# Reading a minibinder interface, mutation by mutation

Target, antibiotic biosynthesis monooxygenase (possibly one domain of it): MNKPTQTAKPYYRIDSFLVPVAARTEFLARVHETHAVLRQQDGFRQDFIVEQHLDEAKLTIVTVAEWDNEDVVANARKQVQVLHAKNNFDPQQFFARLGIKAEMGNYRPVAE

Starting design, a 77-residue minibinder: SISKEKLREAISYFEKYFEARKNGAEYKVFSEYFENAVDILSGYSPSFFNAAFKYYPIDKDKLAKKFYNFAVKKLKQ

Here is the predicted structure of the unmutated complex.
Amino acid sequence: MNKPTQTAKPYYRIDSFLVPVAARTEFLARVHETHAVLRQQDGFRQDFIVEQHLDEAKLTIVTVAEWDNEDVVANARKQVQVLHAKNNFDPQQFFARLGIKAEMGNYRPVAE
Amino acid sequence: SISKEKLREAISYFEKYFEARKNGAEYKVFSEYFENAVDILSGYSPSFFNAAFKYYPIDKDKLAKKFYNFAVKKLKQ
């Protein structure tokens, strides 16, 4: 007698960052701070933070956050904005100062 | 559907956002205006806002302009 473990298909937030090597440590400190907030939200499933060194000057960092559904991602975004407002932290200025380029998106699983 | 009253309220918050940015206000101040406007609009057209956030996820000026224009256009329909 198995209880169904299948939930609604997950929803993904996947961000890709082009990061100067000199900025790696400072950037990752902020990523870990943000992901600590994400991990506390209802509907959070798991996250991955991965990197690829492109050359001696630049690396790519990709962050993946897996969620129960699209609605909980909207609330998670709001909680990150609350963190930033509390700390008077402007991520646009931060990325510009460090020379970081970001591509961010929300994804659904490919139907199988 | 969103009421004209709510559209005017969102537009007012975006105008406060633009004025705060012009005057060099701190992030805490202008981000609050932005978030208030987005809160009003967020349930109205989720696909539009998701697409806009994909293009300009951290650029509130571009997002505010896009959302402002959307709200103004909808108000006149």

The target site combines a helical stretch from Glu70 to Ala85, a loop from Asn88 to Asp90, a helix carrying Pro91, Gln92 and Phe95, and strand residues including Arg13 and Met104. The binder meets it mainly with helices 2 and 3. Structures and outcomes here are computed, with binding judged from predicted interfaces rather than experiment.

Each mutant is built on and compared with the current lead, initially the starting design. Mutated residues always belong to the binder, and the partners they touch to the target.

## Ile27 and Val57

We begin with isoleucine in place of Tyr27 and valine in place of Pro57. Tyr27, in helix 2, lies against His84, Ala85 and Asn88 through Pro91, hydrogen bonding to Gln81 and, via backbone, Asn88. Pro57, in helix 3, touches Met104.

The mutant ranks far lower, with no reliable pose. Isoleucine probably cannot cover the ring's broad footprint, though either mutation could be responsible.

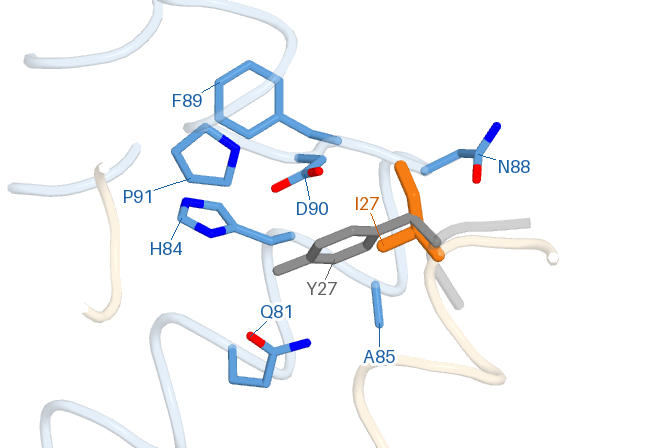
Isoleucine in place of Tyr27 near target His84, Asn88 and Pro91, with the old side chain gray, the new one orange and target residues blue. Here and below, any dashes link polar atoms that lie close in one sampled model; the text follows the consensus of the predictions, so the two can differ.

## Met28

Methionine goes in place of Lys28, a helix 2 residue with a backbone hydrogen bond to Asn88.

Predicted binding is far weaker, and the placement is uncertain. A backbone bond should not require lysine, so the contacts leave this unexplained.

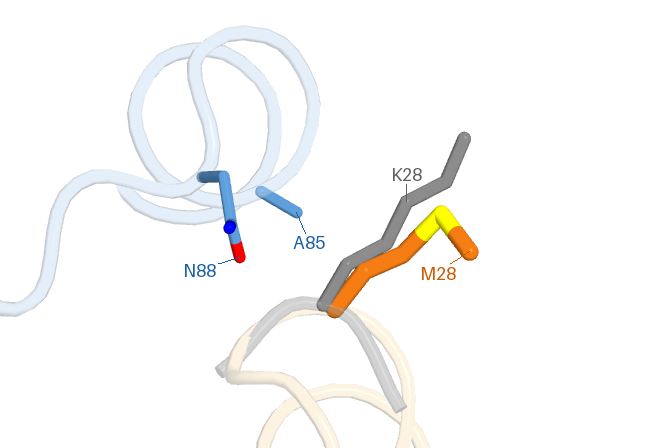
Methionine in place of Lys28, laid onto the lead's pose beside target Ala85 and Asn88.

## Ala26 and Ile35

This mutant has alanine in place of Glu26 and isoleucine in place of Glu35. Glu26, in a loop, grazes Asn88. Glu35, in helix 2, forms a salt bridge with Arg77 and rests against Gln81.

It ranks lower and finds no dependable pose. Branched isoleucine may suit the helix poorly, but the two effects cannot be separated.

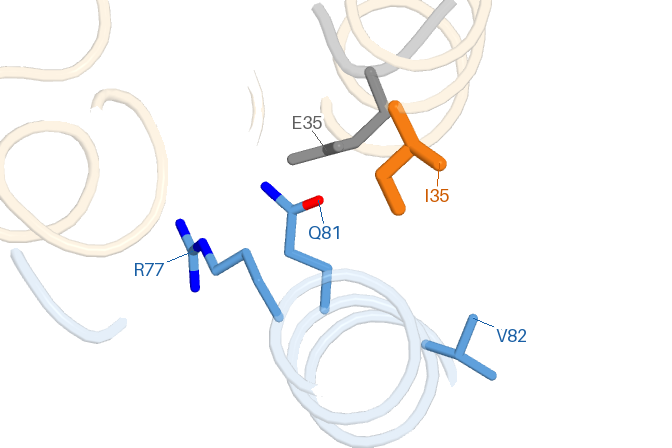
Isoleucine in place of Glu35, with target Arg77, Gln81 and Val82.

## Phe35 and Arg60

Next come phenylalanine in place of Glu35, the partner of Arg77 and Gln81, and arginine in place of Lys60, which hydrogen bonds to Gln81 from helix 4.

The pair is predicted to bind more tightly and becomes the current lead. Phe35 gives up the salt bridge but still packs against Gln81. Arg60 pairs with Asp90 and meets Gln92 through packing and a backbone hydrogen bond. Elsewhere, binder Phe49 gains target Ala74 and Arg77, while binder Tyr27 loses its bond to Gln81. The interface rearranges, and this mutant alone cannot apportion credit.

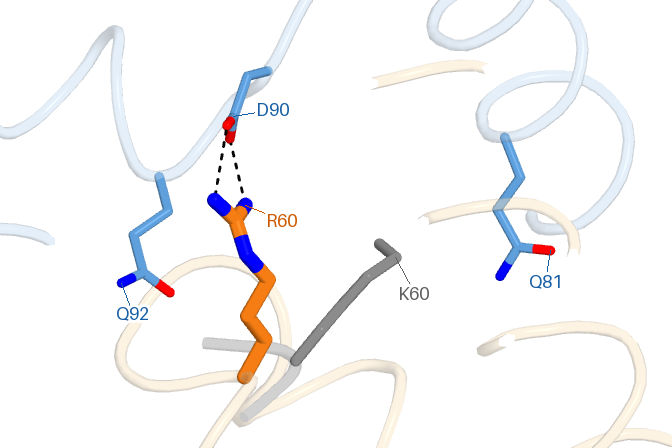
Arginine in place of Lys60, with target Gln81, Asp90 and Gln92.

## Leu51

Here we put leucine in place of Ala51, a helix 3 residue without lasting target contact.

The mutant ranks higher, so Leu51 is carried forward. It makes no lasting contact either, but binder Glu26 gains a hydrogen bond to target Asn88 and binder Phe49 reaches target Lys78, while binder Asp59 loses a backbone bond to target Gln92. The benefit is presumably indirect, perhaps through firmer packing within the binder.

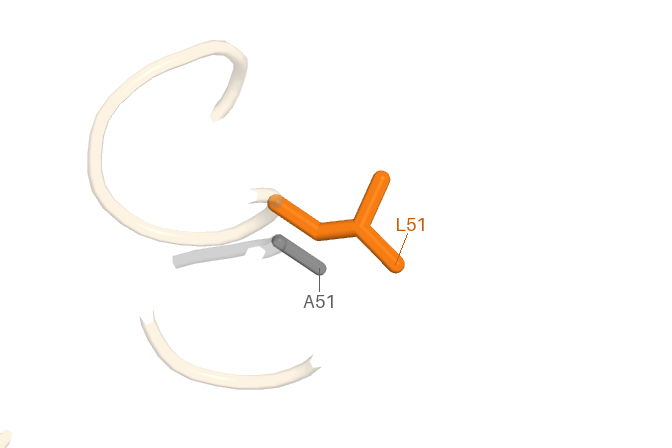
Leucine in place of Ala51, with no target residue near enough to draw.

## Asp57

Consider aspartate in place of Pro57, which now nestles against Pro91, Phe95 and Met104.

This is expected to be a weaker binder. Asp57 keeps only Pro91. A carboxylate is costly to strip of water, and this nonpolar patch probably offers nothing in return.

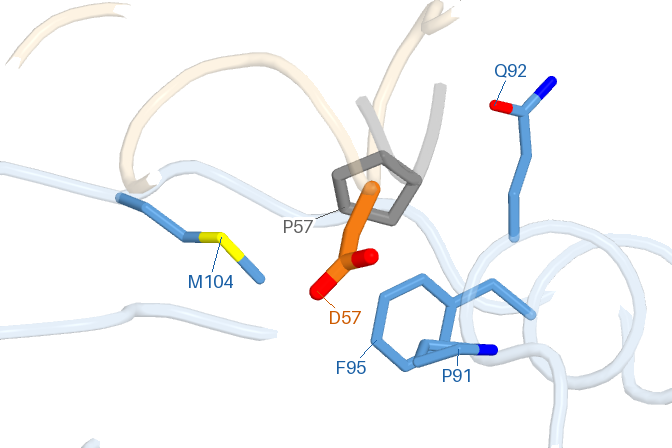
Aspartate in place of Pro57, with target Pro91, Gln92, Phe95 and Met104.

## Leu28 and Arg31

Helix 2 receives leucine in place of Lys28 and arginine in place of Ser31. Lys28 now touches Ala85 besides its backbone bond to Asn88, and Ser31 just brushes Ala85.

The result ranks far worse, without a trustworthy pose. Arginine may crowd the target helix, but the methionine mutant suggests that losing Lys28 could suffice.

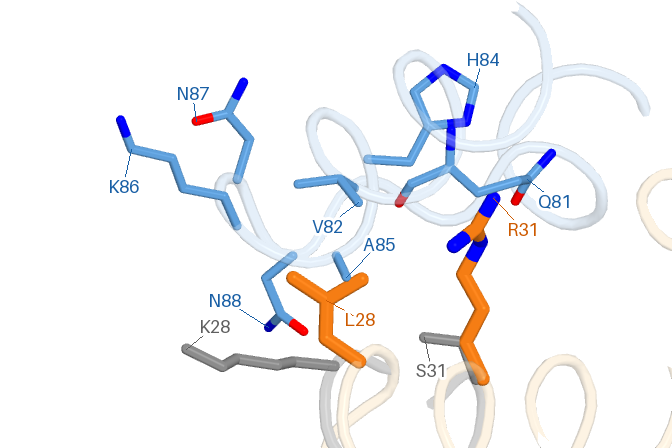
Leucine in place of Lys28 and arginine in place of Ser31, laid onto the lead's pose near target Gln81, Ala85 and Asn88.

## Leu28 and Pro39

Leucine in place of Lys28, the neighbor of Ala85 and Asn88, is now paired with proline in place of Asp39, which forms a salt bridge from helix 2 to Lys78.

Binding is predicted to be far weaker, and no clear pose emerges. Proline removes a charge and tends to disrupt helices, so it may add to any cost of replacing Lys28.

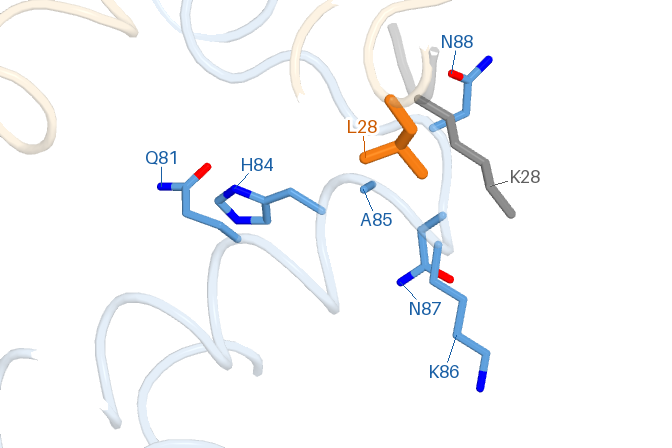
Leucine in place of Lys28, laid onto the lead's pose near target Ala85 and Asn88.

## Lys27 and Arg58

Now we have lysine in place of Tyr27 and arginine in place of Ile58. Tyr27 still covers His84, Ala85 and the Asn88 loop, whereas Ile58, in helix 3, only skims Gln92 and Ala102.

The mutant ranks far lower and cannot be placed confidently. Both mutants lacking Tyr27 fare badly, which suggests its flat ring matters, although each carries a second mutation.

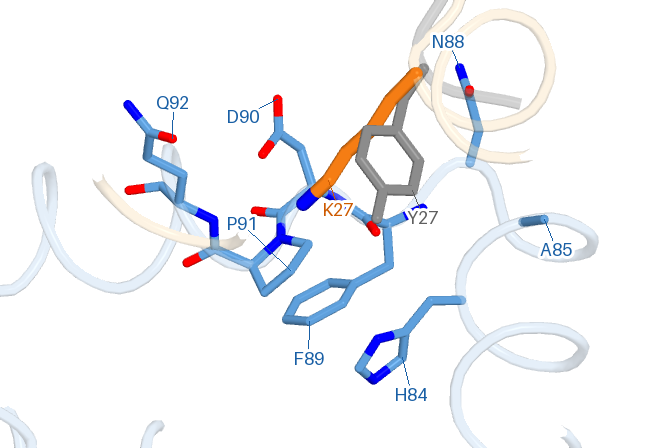
Lysine in place of Tyr27, laid onto the lead's pose beside target His84, Asn88 and Pro91.

## Trp53

This mutant carries tryptophan in place of Phe53, which leans on Arg77 from helix 3.

It ranks worse. Trp53 touches both Arg13 and Arg77, but the hydrogen bond from binder Glu26 to target Asn88 and the salt bridge from binder Asp39 to target Lys78 disappear. The larger ring may nudge the binder out of position.

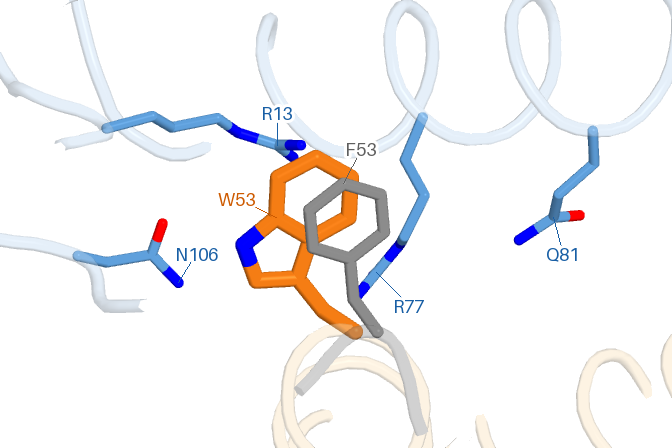
Tryptophan in place of Phe53, with target Arg13, Arg77, Gln81 and Asn106.

## Tyr53

Tyrosine in place of Phe53 adds a hydroxyl to the ring that contacts Arg77.

A far weaker binder is expected. Tyr53 also lies against Arg13 and Arg77, so the contacts do not explain the size of the drop. Like tryptophan, it may push a polar group into a space that suits a plain hydrocarbon ring.

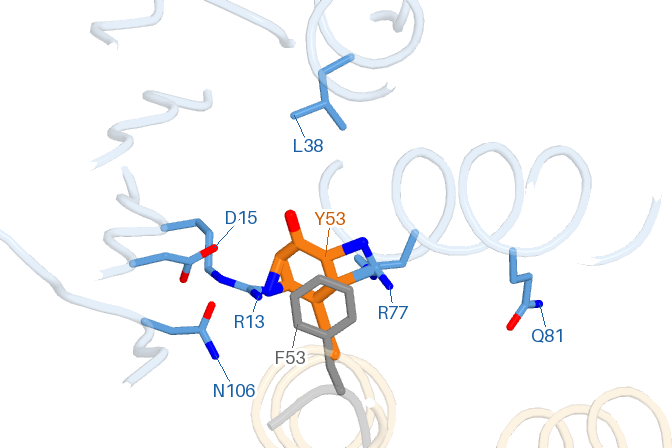
Tyrosine in place of Phe53, with target residues including Arg13, Asp15 and Arg77.

## Lys60

Lysine in place of Arg60 restores the starting residue. The arginine has a salt bridge to Asp90, plus packing and a backbone bond with Gln92.

This mutant ranks better and becomes the current lead. Lys60 keeps the salt bridge and backbone bond and adds another hydrogen bond to Gln92, while binder Ile58 settles against target Ala102. Lysine's compact charged tip may fit these partners better. The earlier double mutant's gain therefore probably owes more to Phe35.

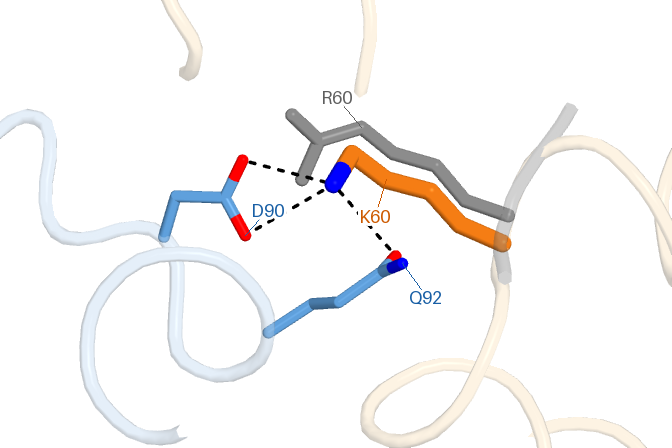
Lysine in place of Arg60, with target Asp90 and Gln92.

## Phe28

We next put phenylalanine in place of Lys28, still in contact with Ala85 and Asn88.

The ranking falls far below the lead's, with no reliable pose. Every replacement tried here is hydrophobic and fares badly. Lysine's charge or water-loving tip may matter, although no salt bridge is seen.

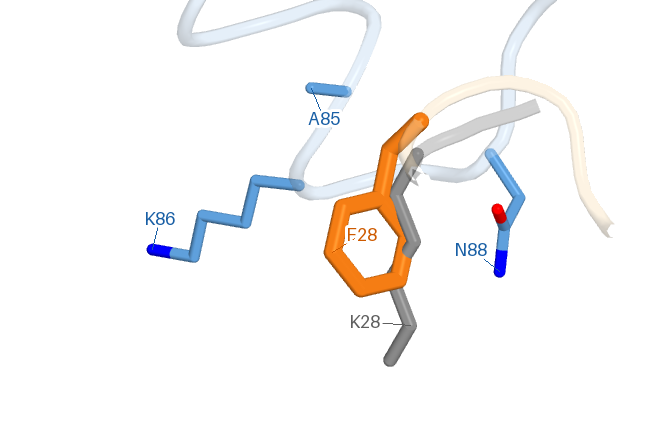
Phenylalanine in place of Lys28, laid onto the lead's pose with target Ala85, Lys86 and Asn88.

## Leu53 and Tyr54

Helix 3 takes leucine in place of Phe53 and tyrosine in place of Lys54. Phe53 now packs against Ala74, Arg77 and Lys78, with a backbone bond to Arg13. Lys54 touches Met104.

The mutant is predicted to bind more weakly. Leu53 retains Arg13 and Arg77 but loses Ala74 and Lys78. Tyr54 spreads over Met104, Gly105 and Asn106, hydrogen bonding to the last. These gains may not repay the lost ring packing, though neither mutation is tested alone.

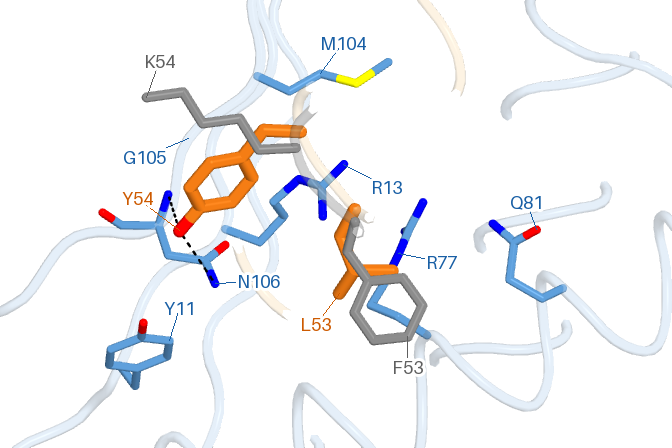
Leucine in place of Phe53 and tyrosine in place of Lys54, with target residues including Arg13, Arg77, Met104 and Asn106.

## Gln35

Glutamine goes in place of Phe35, whose ring rests on Gln81.

This mutant ranks far lower. Gln35 hydrogen bonds to Arg77 but leaves Gln81, and binder Ile58 loses target Ala102. An exposed hydrogen bond competes with water, so it is probably worth less here than a broad ring covering Gln81.

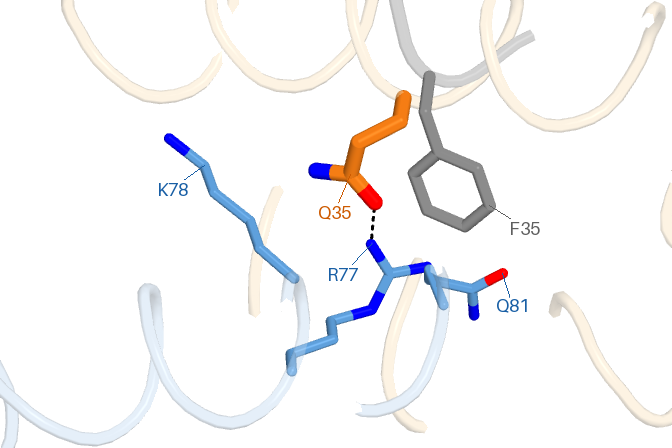
Glutamine in place of Phe35, with target Arg77, Lys78 and Gln81.

## Tyr58 and His60

Here the mutations are tyrosine in place of Ile58 and histidine in place of Lys60. Ile58 contacts Ala102 and Met104, with a backbone bond to Gln92. Lys60 engages Asp90 and Gln92.

The ranking is essentially unchanged, and the lead stays. Tyr58 only grazes Gln92 and Met104, and His60 has no lasting partner. The pose shifts, bringing binder Phe49 to target Asn75 and binder Phe53 to target Gln81, which may offset the losses.

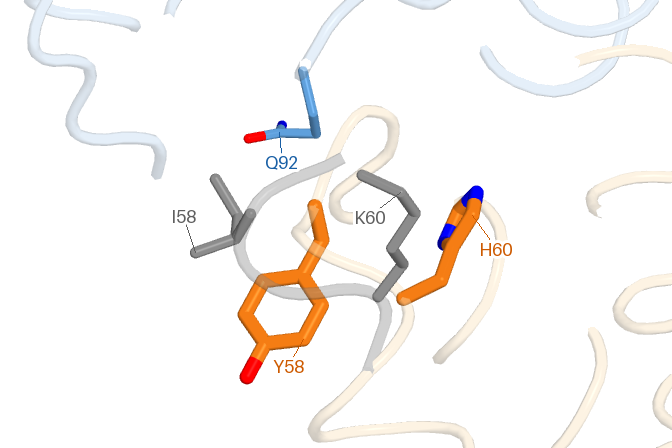
Tyrosine in place of Ile58 and histidine in place of Lys60 near target Gln92, with the old binder laid onto the new pose.

## What this target wants

The best design has phenylalanine in place of Glu35 and leucine in place of Ala51, with Lys60 restored. It ranks far higher than the start, and its predicted interface is confident.

Final sequence: SISKEKLREAISYFEKYFEARKNGAEYKVFSEYFFNAVDILSGYSPSFFNLAFKYYPIDKDKLAKKFYNFAVKKLKQ

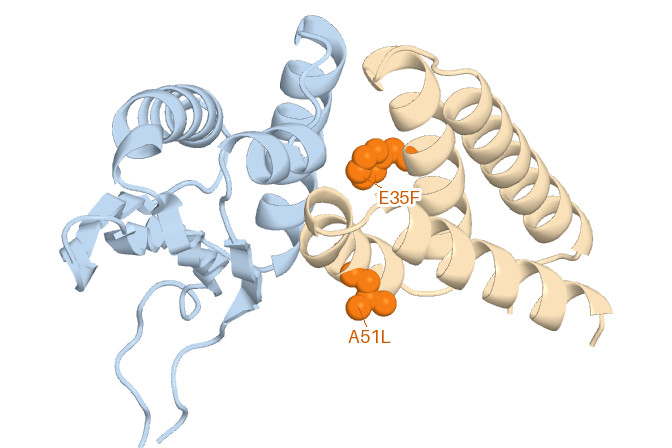
The final complex, with the target pale blue, the binder pale orange and side chains differing from the start as orange spheres.

Along the binder's helix 2, the predictions favor Tyr27 spread over the target's Asn88 loop, Lys28 beside target Ala85, and an aromatic ring at position 35 over target Gln81. In helix 3, they favor Phe53 against target Ala74, Arg77 and Lys78, nonpolar Pro57 against target Pro91, Phe95 and Met104, and leucine as apparent support at position 51. At binder position 60, lysine is preferred to arginine for target Asp90 and Gln92, although a shifted pose can do without that pairing.

The predictions argue against hydrophobic replacements for binder Lys28, larger or more polar rings at position 53, aspartate at 57 and glutamine at 35. Giving up Tyr27 also looks risky, on the evidence of double mutants.